Designing a minibinder against archaeal Rpo4

The target is the DNA-directed RNA polymerase subunit Rpo4, from Archaea.

Target sequence: MIGKEILEEKIIPQAEVREILEEILKNEEEPVYEQKVTLDFLRKFVKISREDAEKAIKELLNLSEKIKPKIAVKLVDLLPSDEDEVRAVFAKERFTLTNDEVGEILKVLDKYRPK

Starting binder: SEELARILFSALRNAIARLEAGNEDDREELVDAALYVAAWLMELMDENDLFDPDDPEFVELFREAIDAVARVGGPDFDDPEQQAAYARIKDRVQ

Folding the sequences together gives this model.
Amino acid sequence: MIGKEILEEKIIPQAEVREILEEILKNEEEPVYEQKVTLDFLRKFVKISREDAEKAIKELLNLSEKIKPKIAVKLVDLLPSDEDEVRAVFAKERFTLTNDEVGEILKVLDKYRPK
Amino acid sequence: SEELARILFSALRNAIARLEAGNEDDREELVDAALYVAAWLMELMDENDLFDPDDPEFVELFREAIDAVARVGGPDFDDPEQQAAYARIKDRVQ
């Protein structure tokens, strides 16, 4: 699992972020507007379950040394649906994915993509 | 507290990444998310003395949010609350 340090960059999948925030706010009678907007955003854009997100991250890490934990989490958070979107996730990396590597990534993501 | 700040930091990066990813029908919603998650994080850090004006990670994060929103056309011209949130965050990072 992802380690924890205050204000340092954390590698936490958004499915976990959503669950934690839901837990924090579940007893809040009158959430303020920022809280409502944040939770609505997470619920709409992060539909994968925490369990499936963790499984997908693990499979992605096993595909290639090019896929570091930060990239694996980003892939699962965004769930790119085609070659161009996958390559966009790697746009800032110093290497280029082959077509076969993109295809393998898409296979894993499609396996866990919410229906 | 510190754990909530970490959660909001992470959620804000997600909203920014989705804005940077391109042509979404959800542009207005993503602009709202980026601005209001950033506003909540800023307020949380002010209340708990977690926000250090010299801390480059937070300054960079808020700047990235402002830049991402600006790149897609900025805050909604007809939404004064969104305009105010954008201005407040922009002022903090300049």

Every structure and binding outcome here comes from computational prediction, not from experiment.

What does A33G do to the starting binder? Predicted affinity rises, and this mutant becomes the running best. Ala33, in the binder's second helix, rests against the target's Phe41, which glycine only grazes. Binder Leu8 now reaches target Leu21 and binder Glu3 forms a salt bridge with target Lys10, although binder Asn14 loses its hydrogen bond to target Gln14. Removing the methyl group may let the helices settle differently.

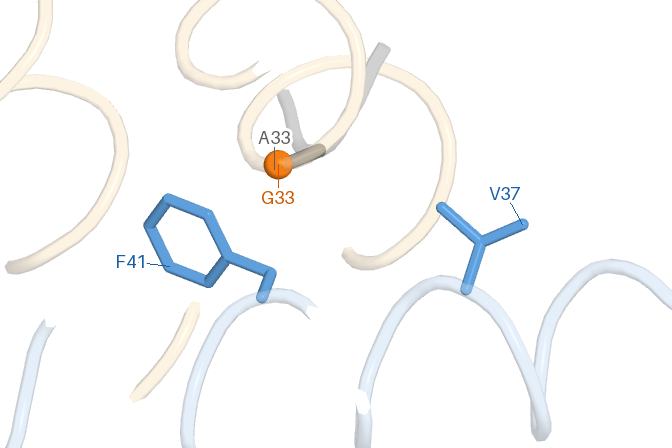
A33G beside target Val37 and Phe41, with the old side chain in gray, the new one in orange and target residues in blue. The close-ups each come from a single predicted structure, whose polar contacts are dashed; the discussion ignores those that don't recur across predictions.

How does A15Q+D26P+E29H+Y36E compare with that running best? It is predicted to destabilize the complex greatly. The changes replace binder residues that touch the target's Phe41 (Ala15), form salt bridges with its Lys44 (Asp26, Glu29) and lie across its Tyr33, Glu34 and Val37 (Tyr36). The mutant cannot be placed reliably, so its contacts are unknown and no single change can be blamed.

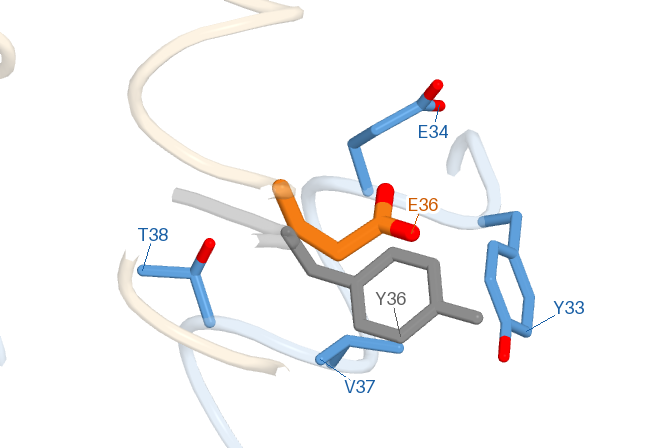
Y36E with target Tyr33, Glu34, Val37 and Thr38.

What happens with E3Q+N14L+E29R+F58L? Predicted affinity falls sharply. Binder Gln3 gives up the salt bridge to target Lys10, and binder Leu58 loses phenylalanine's contacts near the start of the target chain. Binder Leu14 adds contact with target Phe41. Binder Arg29 pairs with target Asp40 but puts a positive charge beside target Lys44, formerly a salt-bridge partner. Repulsion may contribute, though it is not tested alone.

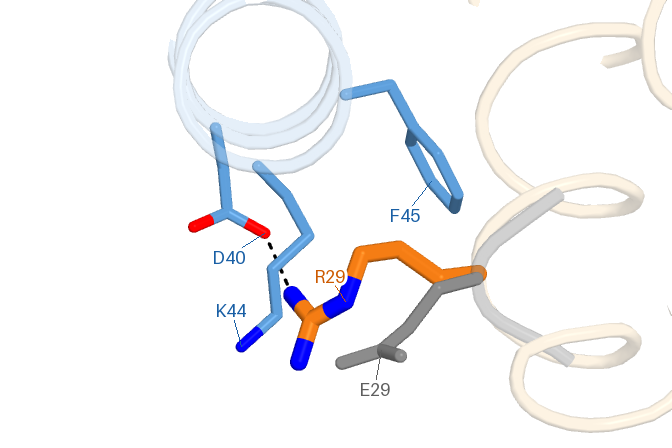
E29R with target Asp40, Lys44 and Phe45.

And R18Q by itself? This mutant is predicted to bind more weakly. Arg18, in the binder's first helix, lies against the target's Phe41 and Phe45 and hydrogen-bonds to the backbone of its Phe45 and Asp77. The shorter glutamine instead bonds to target Gln14 and touches Leu78. Binder Asp26 also loses its salt bridge to target Lys44, so the cost may lie partly in the surrounding rearrangement.

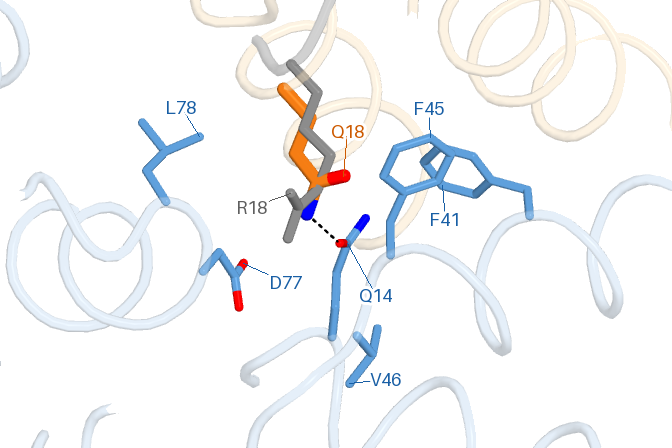
R18Q with target Gln14, Phe41, Phe45, Val46, Asp77 and Leu78.

How does A15E fare? Predicted affinity drops steeply. Ala15, in the binder's first helix, sits against the target's Phe41, and the mutant yields no dependable arrangement to inspect. A plausible inference is that a larger, charged side chain suits this aromatic surface poorly.

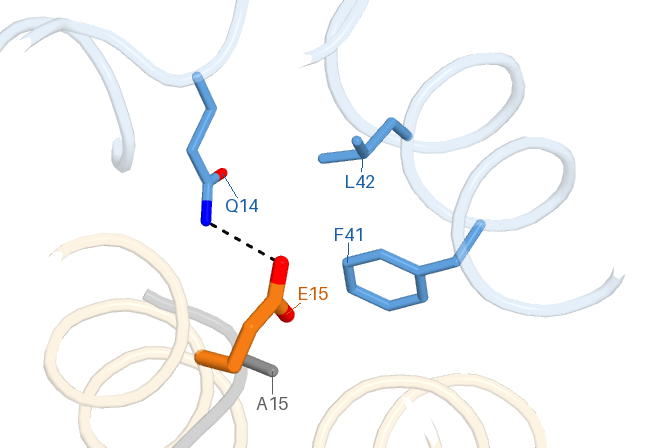
A15E with target Gln14, Phe41 and Leu42.

What comes of F9A+A21M+L50E+F51L? The set is predicted to stabilize the complex and becomes the running best, with Gly33 retained. In the binder's first helix, Met21 reaches the target's Leu78 and Glu85, where alanine made no lasting contact. Binder Ala9 and Glu50 give up contacts with target Leu7 and Ile6 respectively, and binder position 51 stays off the interface. Methionine's long, flexible side chain may supply the gain, but the changes are not tested separately.

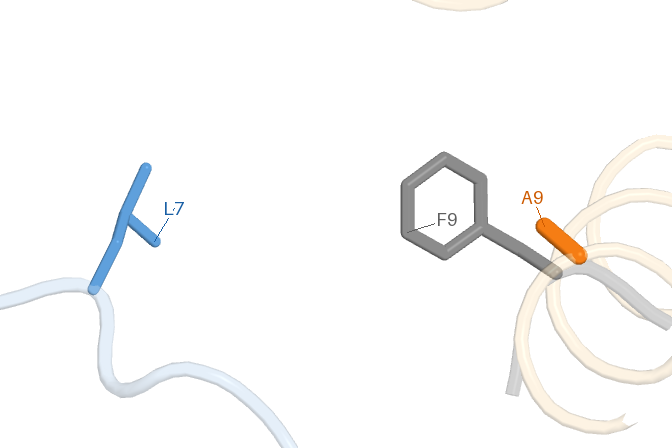
F9A with target Leu7.

What does A15E do on this new background? It is predicted to bind more weakly than the running best. Binder Glu15 touches the target's Phe41, as alanine did, and binder Arg18 gains contact with that ring. The contacts alone do not explain the decline, but both results fit a cost for keeping a carboxylate against a nonpolar surface.

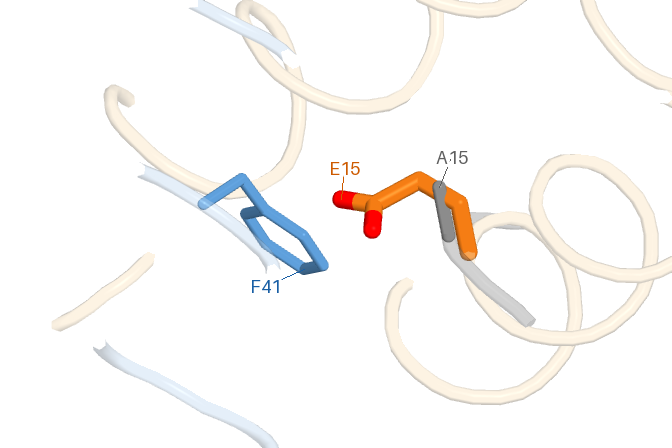
A15E with target Phe41.

What is the effect of I7M+S10P+A11Q+R18L, all in the first helix? Predicted affinity falls a long way. Binder Met7 loses isoleucine's contacts with target Val17 and Leu21, and binder Gln11 lies against target Gln14 and Leu42, which alanine only brushed. Binder Pro10 loses serine's hydrogen bonds to target Gln14, while binder Leu18 stays against target Phe45 and Leu78 without arginine's backbone bonds. Proline may also distort the helix, though its share is unknown.

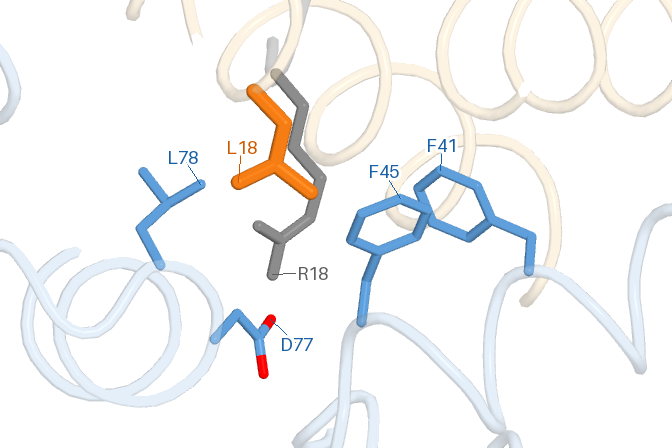
R18L with target Phe41, Phe45, Asp77 and Leu78.

Where does R6Q+D26T+G33Q+Y36H leave the design? It is predicted to destabilize the complex. Binder Gln6, Thr26 and His36 keep their predecessors' partners, while binder Gln33 extends to the target's Thr38 and Phe41. Meanwhile binder Ala15 loses target Phe41, and binder Arg18 loses target Phe45. Added bulk at binder position 33 may displace these contacts, which would fit the earlier result with glycine.

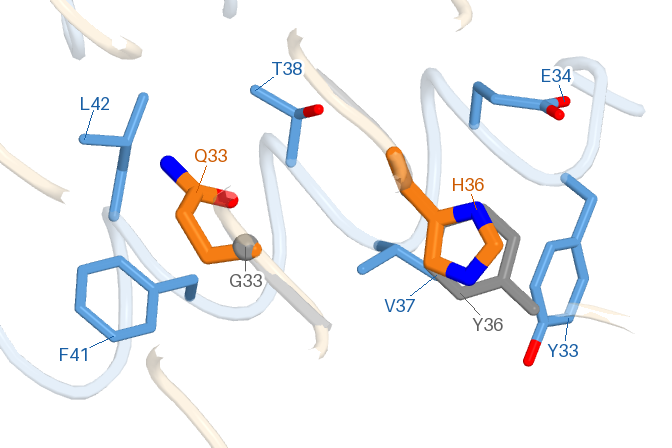
Y36H and G33Q with target Tyr33, Glu34, Val37, Thr38, Phe41 and Leu42.

How about M21I+E29D+G33A+W40Y? Predicted affinity falls. Binder Ile21 and Asp29 keep the same partners, and binder Ala33 again rests on target Phe41. In the binder's second helix, Tyr40 hydrogen-bonds to target Gln35 but loses tryptophan's contacts with target Leu21, Leu25 and Thr38. Binder Ile7 and Leu8 also leave target Leu21, suggesting that poorer coverage of this hydrophobic patch is part of the cost.

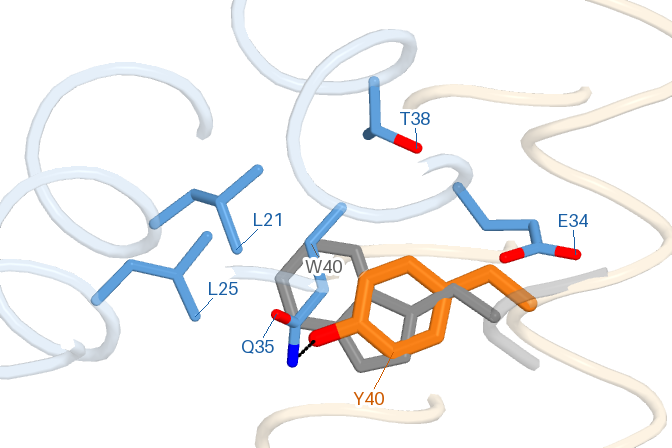
W40Y with target Leu21, Leu25, Glu34, Gln35 and Thr38.

What does L8H+A15Q+R18I+W40Y bring? The mutant is predicted to bind far more weakly. Binder His8 trades leucine's contact with target Leu21 for a hydrogen bond to target Thr38, and binder Tyr40 again bonds to target Gln35 while missing Leu21 and Leu25. Binder Gln15 stays against target Phe41, and binder Ile18 touches only target Phe45. The new polar bonds apparently cannot offset what is lost.

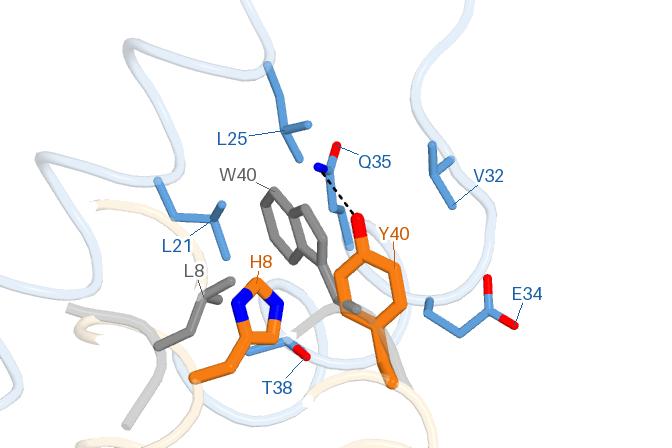
W40Y and L8H with target Leu21, Leu25, Val32, Glu34, Gln35 and Thr38.

How does the complex respond to A17D+D26E+D32R+W40Y? The predicted destabilization is large. Binder Asp17 puts a charge against the target's nonpolar Leu78, where alanine sat. Binder Glu26 keeps contact with target Phe45, and binder Arg32 gains a hydrogen bond to target Tyr33. Binder Tyr40 once more loses target Leu21 and Leu25. Both the misplaced charge and the smaller ring could contribute.

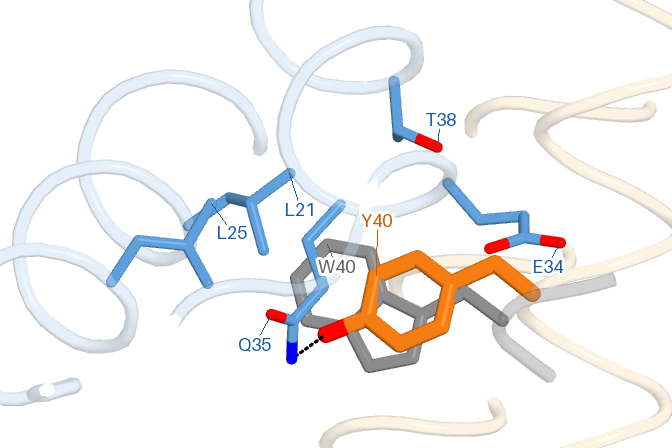
W40Y with target Leu21, Leu25, Glu34, Gln35 and Thr38.

What does R18Q do now that the running best carries Met21? Predicted affinity is essentially unchanged, and the running best keeps arginine. Binder Gln18 touches target Leu78 but loses target Phe45 and the backbone bonds to Phe45 and Asp77. Those bonds therefore seem dispensable here, although the same change was costly earlier. Perhaps binder Met21 helps secure this end of the interface.

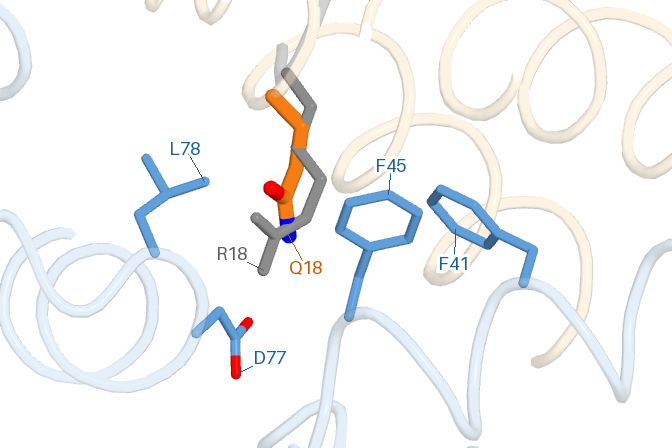
R18Q with target Phe41, Phe45, Asp77 and Leu78.

And R6P? The mutant is predicted to bind about as tightly as the running best and is not carried forward. Binder Arg6 lies against the target's Lys10, whereas proline only skims target Ile6. Contact between two positive side chains may be worth little, and proline is often easier to accommodate near the start of a helix.

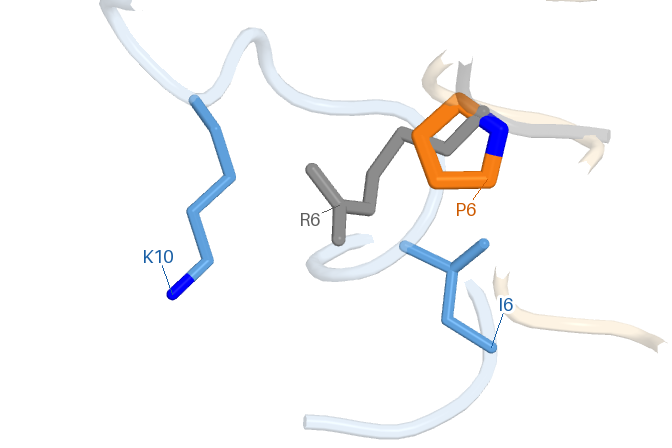
R6P with target Ile6 and Lys10.

What difference does S10M make? Predicted affinity holds level, so serine stays. Binder Met10 loses serine's side-chain hydrogen bond to the target's Gln14 but preserves the backbone one, and adds contact with target Ile12 and Val17. The nonpolar contact may roughly repay the lost bond.

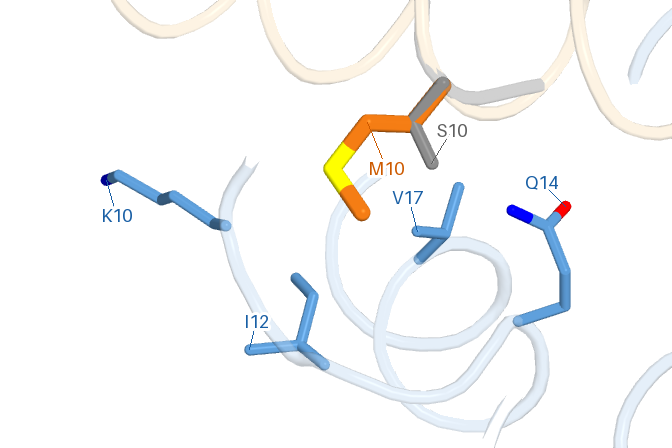
S10M with target Lys10, Ile12, Gln14 and Val17.

What follows from S10L+R18H+E29D+W40Y? Weaker binding is predicted. Binder Leu10 behaves much as methionine did, and binder Asp29 keeps the salt bridge to target Lys44. Binder His18 stays against target Phe45 and Leu78 without the backbone bonds. Binder Tyr40 again misses target Leu21 and Leu25, a recurring loss that makes it a suspect, though it is never tested alone.

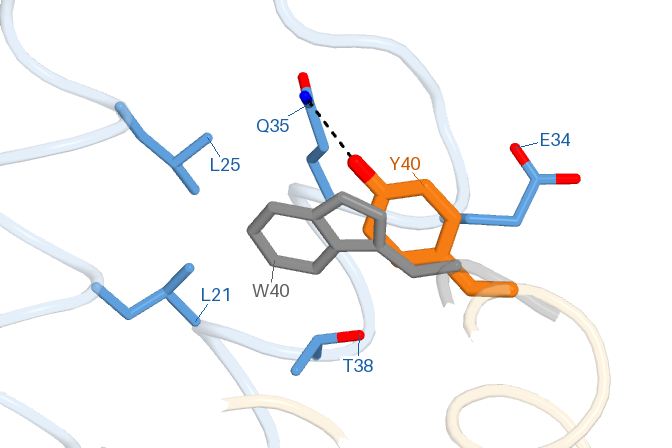
W40Y with target Leu21, Leu25, Glu34, Gln35 and Thr38.

What is the result of L8G+A11R+R18W+V37I? Predicted affinity falls heavily. Binder Gly8 removes the side chain that met target Leu21, and binder Arg11 adds bulk and charge where alanine sat near target Val17, Phe41 and Leu42. Binder Trp18 and Ile37 replace residues that touched target Phe45 and Thr38 respectively. With no trustworthy placement of the mutant, crowding remains only a guess.

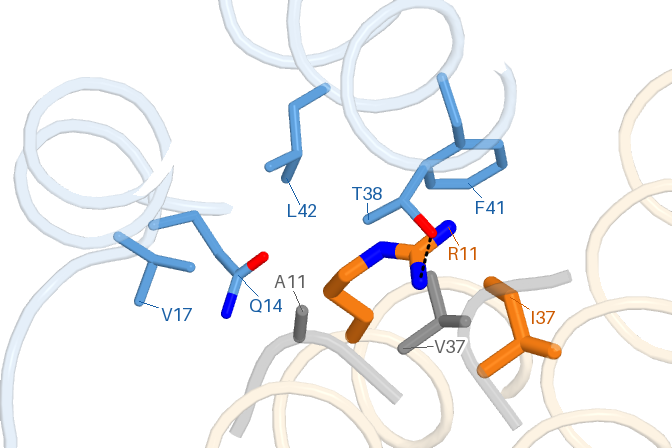
A11R and V37I with target Gln14, Val17, Thr38, Phe41 and Leu42.

The best design overall carries F9A+A21M+A33G+L50E+F51L and is predicted to bind far more tightly than the start, with a confidently modelled interface.

Final binder: SEELARILASALRNAIARLEMGNEDDREELVDGALYVAAWLMELMDENDELDPDDPEFVELFREAIDAVARVGGPDFDDPEQQAAYARIKDRVQ

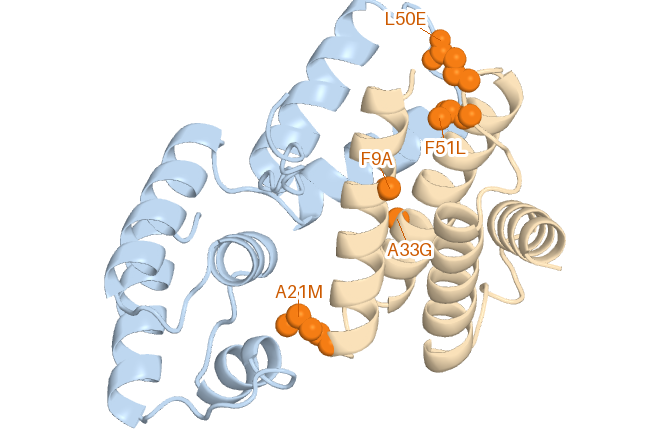
The final complex, with the target in pale blue, the binder in pale orange and side chains that differ from the start as orange spheres.

So what does this target want from a binder? The predictions favor nonpolar cover for its Val17, Ile20, Leu21 and Leu25, supplied together by binder Ile7, Leu8 and Trp40. Near the target's Phe41 they favor small side chains, Ala15 and Gly33, each supported by a single change. The best design also sets binder Met21 against target Leu78, Tyr36 across target Tyr33 and Val37, and an acidic residue at position 29 beside target Lys44, though these are tested only in combinations.

Binder Arg18 reaches the target's backbone, but its predicted value depends on the background. Binder position 6 tolerates proline, and position 10 accepts methionine with its backbone bond to target Gln14 intact. The predictions argue most directly against glutamate at binder position 15. More tentatively, they disfavor bulk at 11 or 33, charge at 17, a positive residue at 29, and giving up the hydrophobic reach of Trp40 for a hydrogen bond.